# A nanobody against a hemerythrin family protein

The target is a hemerythrin family protein from Pseudomonadota: MLRCTIFRIMERGFANSKNDMIDLSEWKPEYSVGNTTLDNQHQKLLQLCKHVSQYQCDGTKASIETFHSILSELAFYAERHFELEEDVLRRVWYPRLQEQIQEHDAYREWLTEFLCVAMHGNIDKSTLQNYLEQWWVGHILDSDMQYSCYLKK

The starting design is a nanobody (VHH): QVQLQESGGGLVQPGGSLRLSCTASESIKLTFDMGWYRQISGKERELVARIRFISNSTDYSDSVKGRFTITRDNTKNTVYLQMNSLKRGDTAVYYCNARILIRPRYENIWGQGTQVTVSS

Backbone model:
Amino acid sequence: MLRCTIFRIMERGFANSKNDMIDLSEWKPEYSVGNTTLDNQHQKLLQLCKHVSQYQCDGTKASIETFHSILSELAFYAERHFELEEDVLRRVWYPRLQEQIQEHDAYREWLTEFLCVAMHGNIDKSTLQNYLEQWWVGHILDSDMQYSCYLKK
Amino acid sequence: QVQLQESGGGLVQPGGSLRLSCTASESIKLTFDMGWYRQISGKERELVARIRFISNSTDYSDSVKGRFTITRDNTKNTVYLQMNSLKRGDTAVYYCNARILIRPRYENIWGQGTQVTVSS
């Protein structure tokens, strides 16, 4: 089974306007997937994405190093989250686990490429912010919500 | 919906040149990469050239390296393939491909293909 493709997502607006995006820094009970540990990790990940978005990099070496540190924290925490999430879903025999793994792999590929470019001083913050918001919104609110019924809920 | 529209194919003599273009129907802010594949009759589709949007780095198959050049124009949502020193073995249907994020998944978007024929 290959990746699931849903073109209907393309009919919605992109994050060109802040008014069209959900502010995920404000956790709501409807974002719960029915597992307290995963919910806590989702909240932390959204806080880290907000931190990345709000950090003002002024081009100095120090500000670039700080931005790299913030990105590294996000990358490390996301990896720990993916490991736990996949393990939980494997134990409950979630039938679409492979699709979850493929989404996680796409995130890893993108972020790794971005980090490599950013290490050489070319930081496209608006592209990063747009990617993180689009990916984490879709992952949590669309993909992860599909597995909530397989957990204790 | 994002669609890819190719142009620039045709008939050319050996040693000639063609320039293919591939235009996306909408601005694609979250494009991972775009490129060109070709299908020689009776064979599997193979990579020709690809450009990564984050780094602008390029990849070429060995059979076209030094003869083909891929470039992009972000203001026009367009990727070009300049094909120089064409050989009969370059005859194929050329397909544009893009990997884009359609939240939260990557999609492979393909064009319809354009025929390139190299013959005397």

Residues are numbered sequentially along each chain, without an antibody numbering scheme. All structures here are computer models, and all effects on binding are predictions rather than measurements. The starting design has no reliable placement on the target, so it begins as the current lead without any contacts that can be assigned.

## The three binding loops

The first mutant, S55T+L101K, adds a methyl group in CDR2 and a positive charge in CDR3, where neither old residue has a known partner. It is predicted to underperform the current lead. It also lacks a dependable pose, so contacts cannot explain the decline.

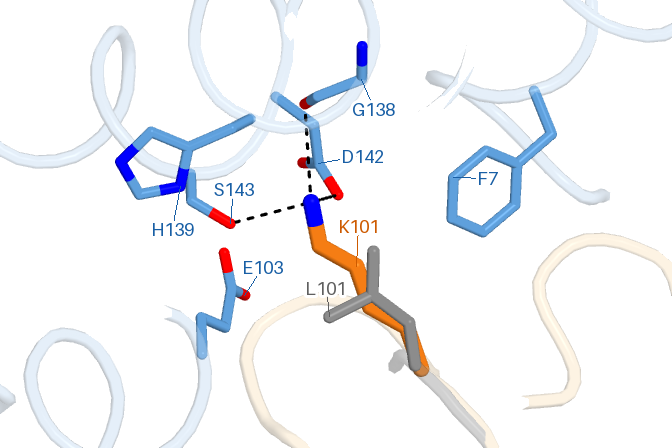
L101K near target Glu103, His139 and Asp142, with the old binder laid onto the new pose, the old side chain gray, the new one orange and target residues blue. In every panel, a dashed line is a polar contact in that particular model; some don't hold up in repeat predictions, and the text doesn't count them.

L30S+Y106F replaces a CDR1 leucine with serine and removes a CDR3 hydroxyl, again with no known contacts to lose. With these edits installed, the nanobody is expected to be a superior binder, and both carry forward. A pose now emerges, with binder Phe106 against target Ala106 and Ser30 making no consistent contact. A plain phenyl ring may suit that small nonpolar patch better than a phenol, though either edit could be responsible.

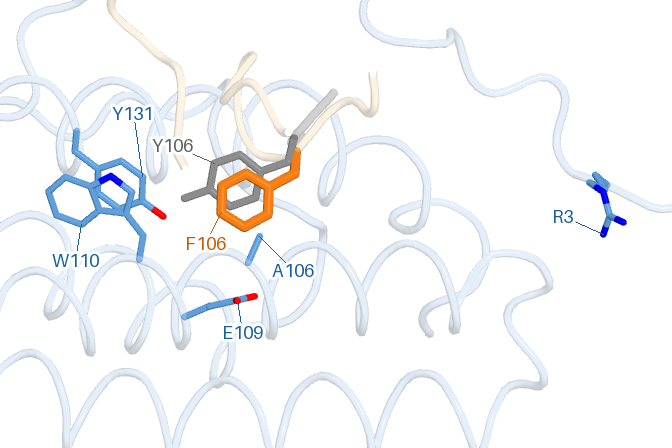
Y106F with target Ala106, Glu109, Trp110 and Tyr131.

S55G+F106W removes the serine that hydrogen-bonds to target Glu113 and enlarges the ring resting on target Ala106. Swapped into the current lead, the pair severely impairs predicted binding. The model no longer settles on a placement. The missing hydroxyl and the bulkier ring are both plausible causes.

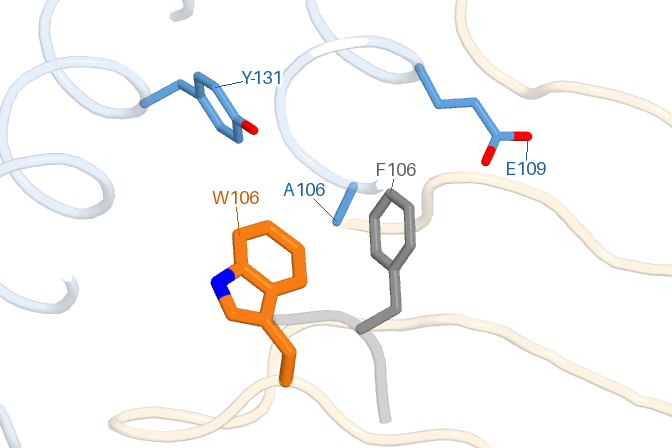
F106W near target Ala106, Glu109 and Tyr131, with the mutant laid onto the earlier design's pose.

F32Y+F106W combines that tryptophan with an edit to CDR1 Phe32, which lies against target Glu109, Trp110 and Glu113. This mutant is computed to bind far more weakly than the current lead, and its pose is uncertain too. Tryptophan is common to both losses, which suggests limited room at binder position 106 without proving it.

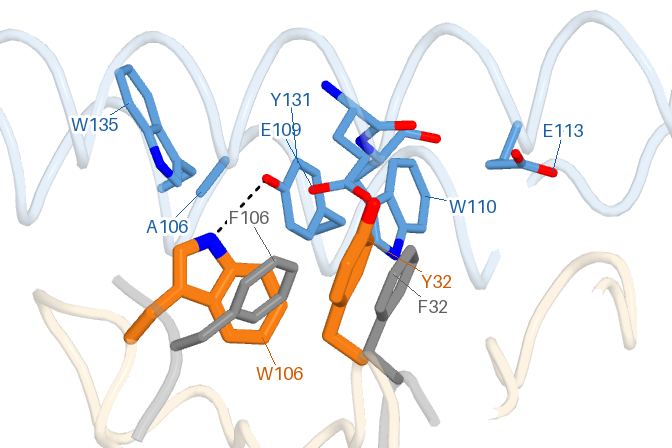
F32Y+F106W with target Ala106, Glu109, Trp110 and Glu113.

S55N+R103L puts an amide in place of the serine bonded to target Glu113, and leucine in place of a CDR3 arginine with no steady partner. The mutant is predicted to be a much worse binder than the current lead. No trustworthy pose remains. Asparagine may not reproduce the serine's bond geometry, and losing a positive charge could matter near an acidic surface.

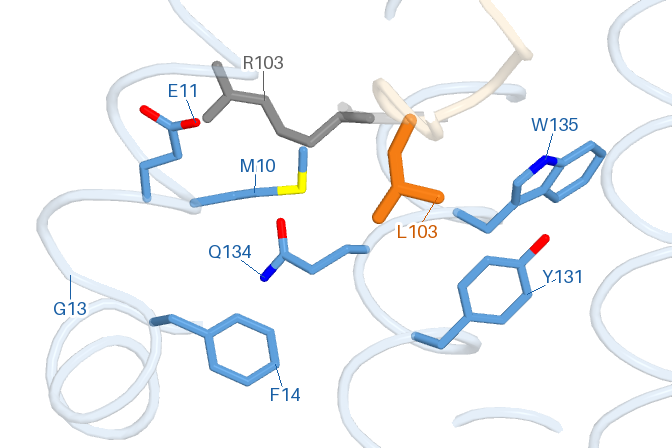
R103L with target Met10, Phe14, Tyr131 and Trp135.

## CDR3 and its neighboring loops

P104R replaces a CDR3 proline that nestles against target Glu103, Trp135, Gly138 and His139, with a backbone hydrogen bond to Trp135. The binder with P104R is predicted to outbind the current lead by a wide margin, and the edit is kept.

Arg104 touches the same four residues, forms salt bridges with target Glu103 and Asp142, and hydrogen-bonds to Ser143. Its long stem apparently preserves the packing while its charged tip reaches the acids. Nearby, binder Arg103 gains a salt bridge to target Asp142, and binder Arg105 gives up its bridge to Glu103 while settling against Glu99 and Gln102. Binder Asp33 also escapes an unfavorable approach to target Glu109, while binder Leu101 loses its packing on Tyr131.

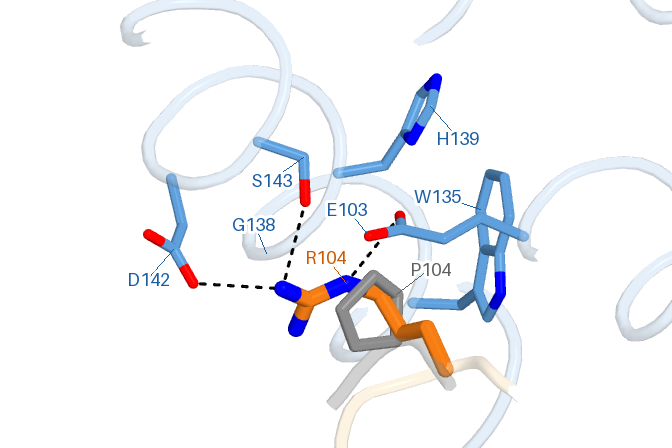
P104R with target Glu103, Trp135, His139, Asp142 and Ser143.

I54T+R104S shortens that arginine and makes a polar residue of CDR2 Ile54, which rests on target Trp110 and Glu113. With these edits, the nanobody is expected to be an inferior binder. Thr54 hydrogen-bonds to Glu113 but leaves Trp110. Ser104 bonds to target Glu103 and, through its backbone, to Trp135, but both salt bridges go, and binder Arg105 loses its packing. The new hydrogen bonds seem too little compensation.

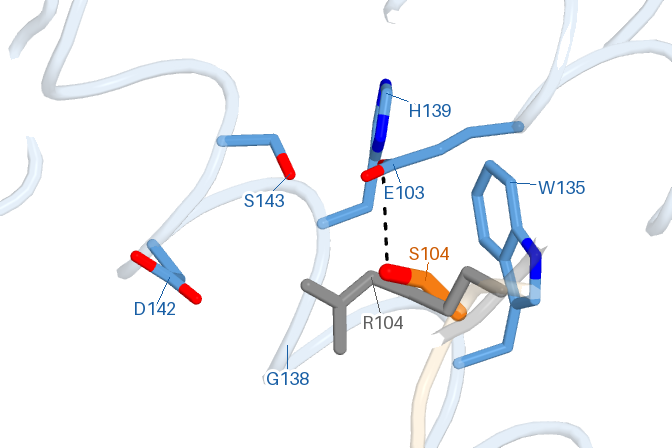
R104S with target Glu103, Trp135, His139 and Asp142.

F32Y+R103H adds a hydroxyl to the ring on target Glu109, Trp110 and Glu113, and replaces the arginine paired with target Asp142. Introduced into the current lead, the pair weakens modelled binding. Tyr32 hydrogen-bonds to the Glu109 backbone but no longer lies against Glu113, while His103 only grazes target Glu103. Histidine is shorter and mostly neutral, so the lost salt bridge is a likely cost, although the tyrosine may share the blame.

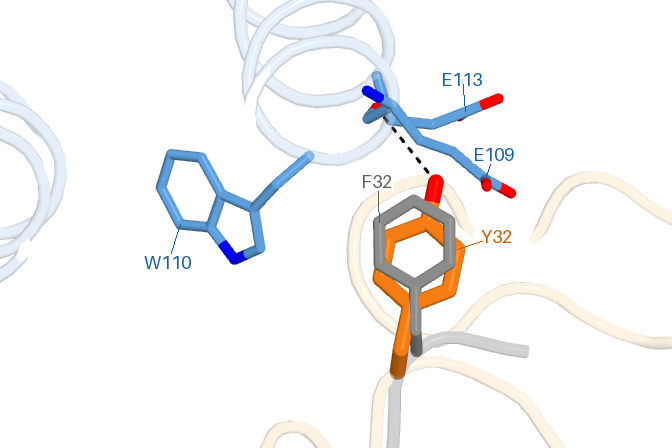
F32Y with target Glu109, Trp110 and Glu113.

L101F+R104G enlarges a leucine that only brushes target Ala106, Trp110 and Tyr131, and removes the side chain bridging target Glu103 and Asp142. Against the current lead, this mutant is computed to bind far more weakly. Its placement becomes unreliable. Glycine offers neither packing nor charge and may loosen the loop, while the phenylalanine's own effect is unknown.

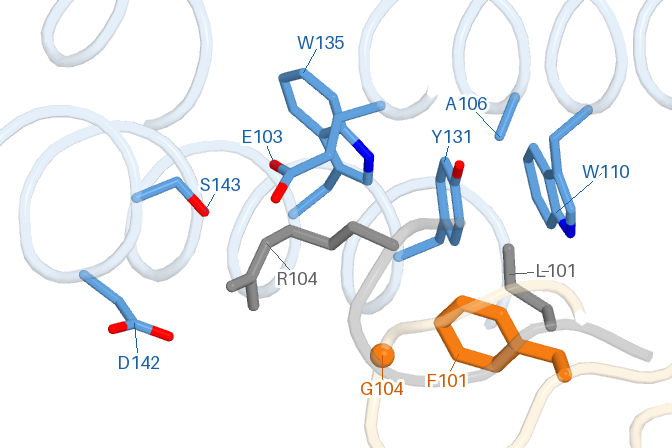
L101F+R104G near target Glu103, Trp110, Tyr131 and Asp142, with the mutant laid onto the earlier design's pose.

S57P+R104I edits a CDR2 serine in faint contact with target Glu113 and makes the doubly salt-bridged Arg104 hydrophobic. The prediction is a much worse binder than the current lead. Pro57 stays at the margin. Ile104 touches the same four target residues as the arginine, but loses both salt bridges and the bond to Ser143. Filling this site without charge appears insufficient, though proline could also strain CDR2.

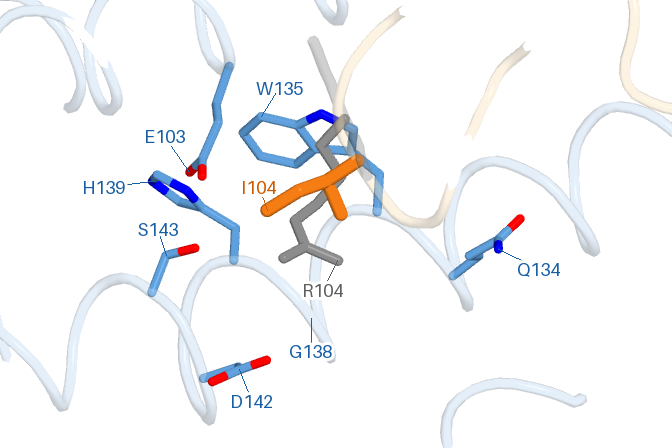
R104I with target Glu103, Trp135, His139 and Asp142.

## CDR2 and the flanks of CDR3

S57R+L101E puts charges at two lightly engaged positions: Ser57 beside target Glu113, and Leu101 beside target Ala106, Trp110 and Tyr131. The mutant is predicted to outbind the current lead, and both edits carry forward. Glu101 lies against Tyr131 and hydrogen-bonds to it, while Arg57 still only skims Glu113. The new bond may help, as may arginine's longer-range attraction to the acidic surface, but the two cannot be separated.

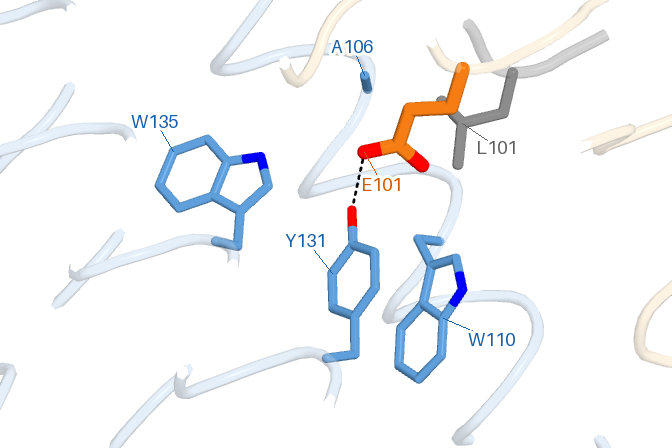
L101E with target Ala106, Trp110, Tyr131 and Trp135.

I28L+F106D changes a CDR1 residue with no steady contact and puts an acid in place of the ring now resting on target Ala106 and Glu109. With these edits in place, the nanobody is expected to be an inferior binder. Leu28 remains unengaged, and Asp106 hardly reaches Ala106. Binder Phe32 shifts from Glu113 toward Ala106, and binder Asp33 and Arg105 approach like charges, target Glu109 and Arg96 respectively. Losing the ring probably unseats this part of the interface.

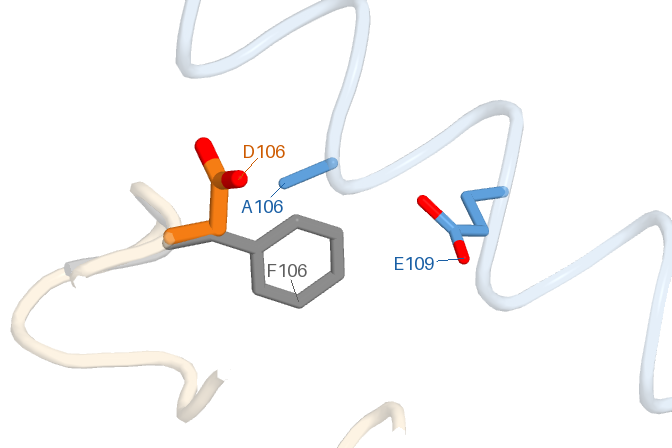
F106D with target Ala106 and Glu109.

I54L moves the branch point of the side chain lying on target Trp110 and Glu113. The edit leaves predicted binding about the same, and the current lead keeps Ile54. Leucine retains both contacts and adds target Phe114, so either aliphatic shape seems adequate.

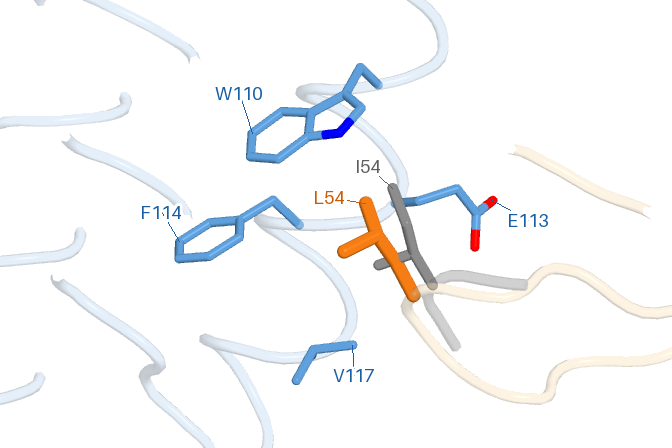
I54L with target Trp110, Glu113, Phe114 and Val117.

S55R replaces the serine hydrogen-bonded to target Glu113 with a long, positive side chain. This mutant is computed to bind far more weakly than the current lead, and it has no dependable pose. Here the loss belongs to one edit. Despite the neighboring acid, the position appears to need serine's compact size and precisely placed hydroxyl more than an opposite charge.

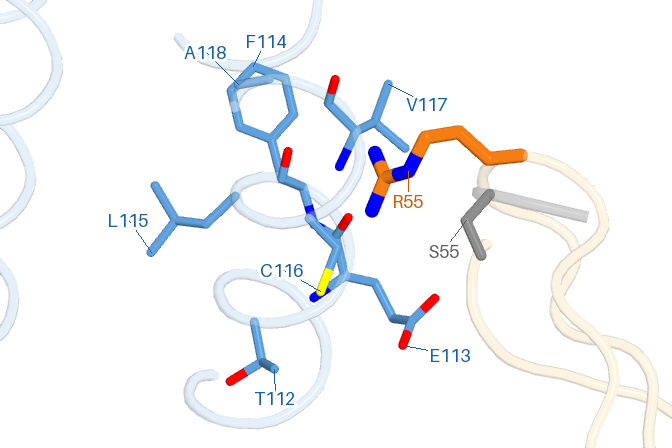
S55R near target Thr112, Glu113 and Val117, with the mutant laid onto the earlier design's pose.

S27F+E101I adds a ring at an unengaged CDR1 position and replaces the glutamate bonded to target Tyr131. The mutant is predicted to be about as good a binder as the current lead, which stays unchanged. Phe27 finds no steady partner, and Ile101 just grazes target Trp110. Unless the edits offset each other, the Tyr131 bond is dispensable.

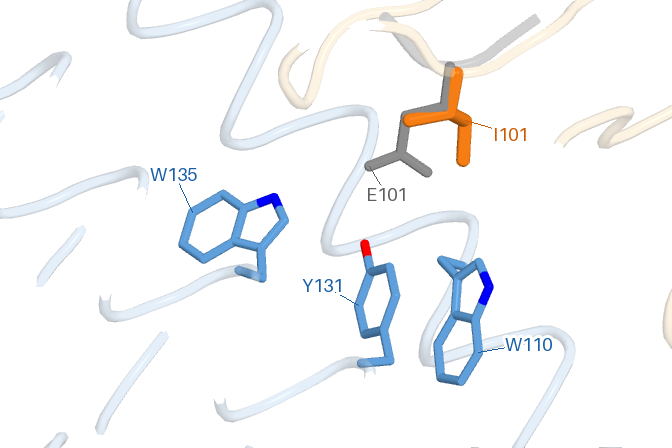
E101I with target Trp110, Tyr131 and Trp135.

R104I+F106V replaces both the arginine bridging target Glu103 and Asp142 and the ring on target Ala106 and Glu109. The binder with these edits is predicted to fall far short of the current lead. Ile104 keeps some packing but no salt bridges, and Val106 touches only Ala106. Binder Phe32 and Arg52 lose their packing on target Glu113, and binder Asp33 approaches target Glu109 again. Lost charge pairing and a smaller side chain at 106 probably both contribute.

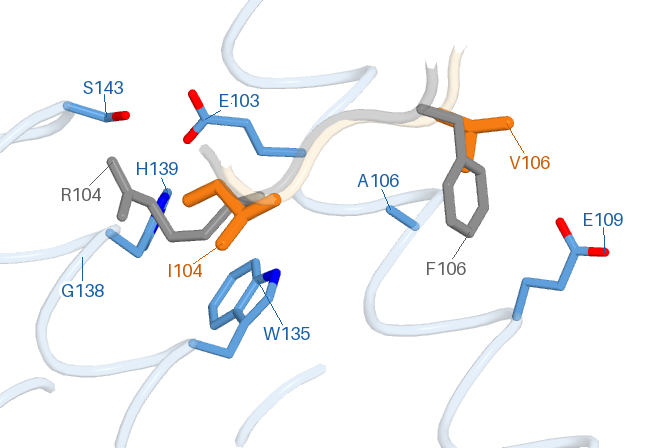
R104I+F106V with target Glu103, Ala106, Glu109, Trp135 and His139.

## The whole interface

The best design carries L30S+S57R+L101E+P104R+Y106F: QVQLQESGGGLVQPGGSLRLSCTASESIKSTFDMGWYRQISGKERELVARIRFISNRTDYSDSVKGRFTITRDNTKNTVYLQMNSLKRGDTAVYYCNARIEIRRRFENIWGQGTQVTVSS

It has a confidently modelled interface on the target's helices and is predicted to bind far better than the starting design.

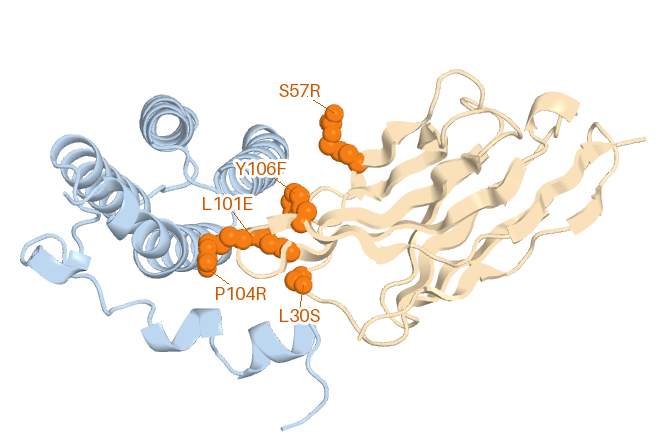
The final complex, with the target pale blue, the binder pale orange and side chains that differ from the start as orange spheres.

The predictions favor positive side chains placed against this target's acids. Binder Arg104 is the best-supported choice, lying along target Trp135 and His139 while bridging Glu103 and Asp142. Around it, binder Arg103 pairs with Asp142 and Arg105 with Glu99. Binder Arg99 and Arg52, neither of which was varied, pair with Glu109 and Glu113 respectively.

Across target Ala106, Glu109, Trp110 and Glu113, the models favor phenylalanine at binder positions 32 and 106, isoleucine or leucine at 54, and serine at 55. Position 101 appears to accept glutamate or isoleucine, and positions 27, 28 and 30 make no steady contact.

The predictions argue against uncharged residues at binder positions 103 and 104, tryptophan or small side chains at 106, and replacing Ser55, especially with arginine. Most of these cautions come from paired edits, so the firmest guidance is to keep Arg104 and Ser55.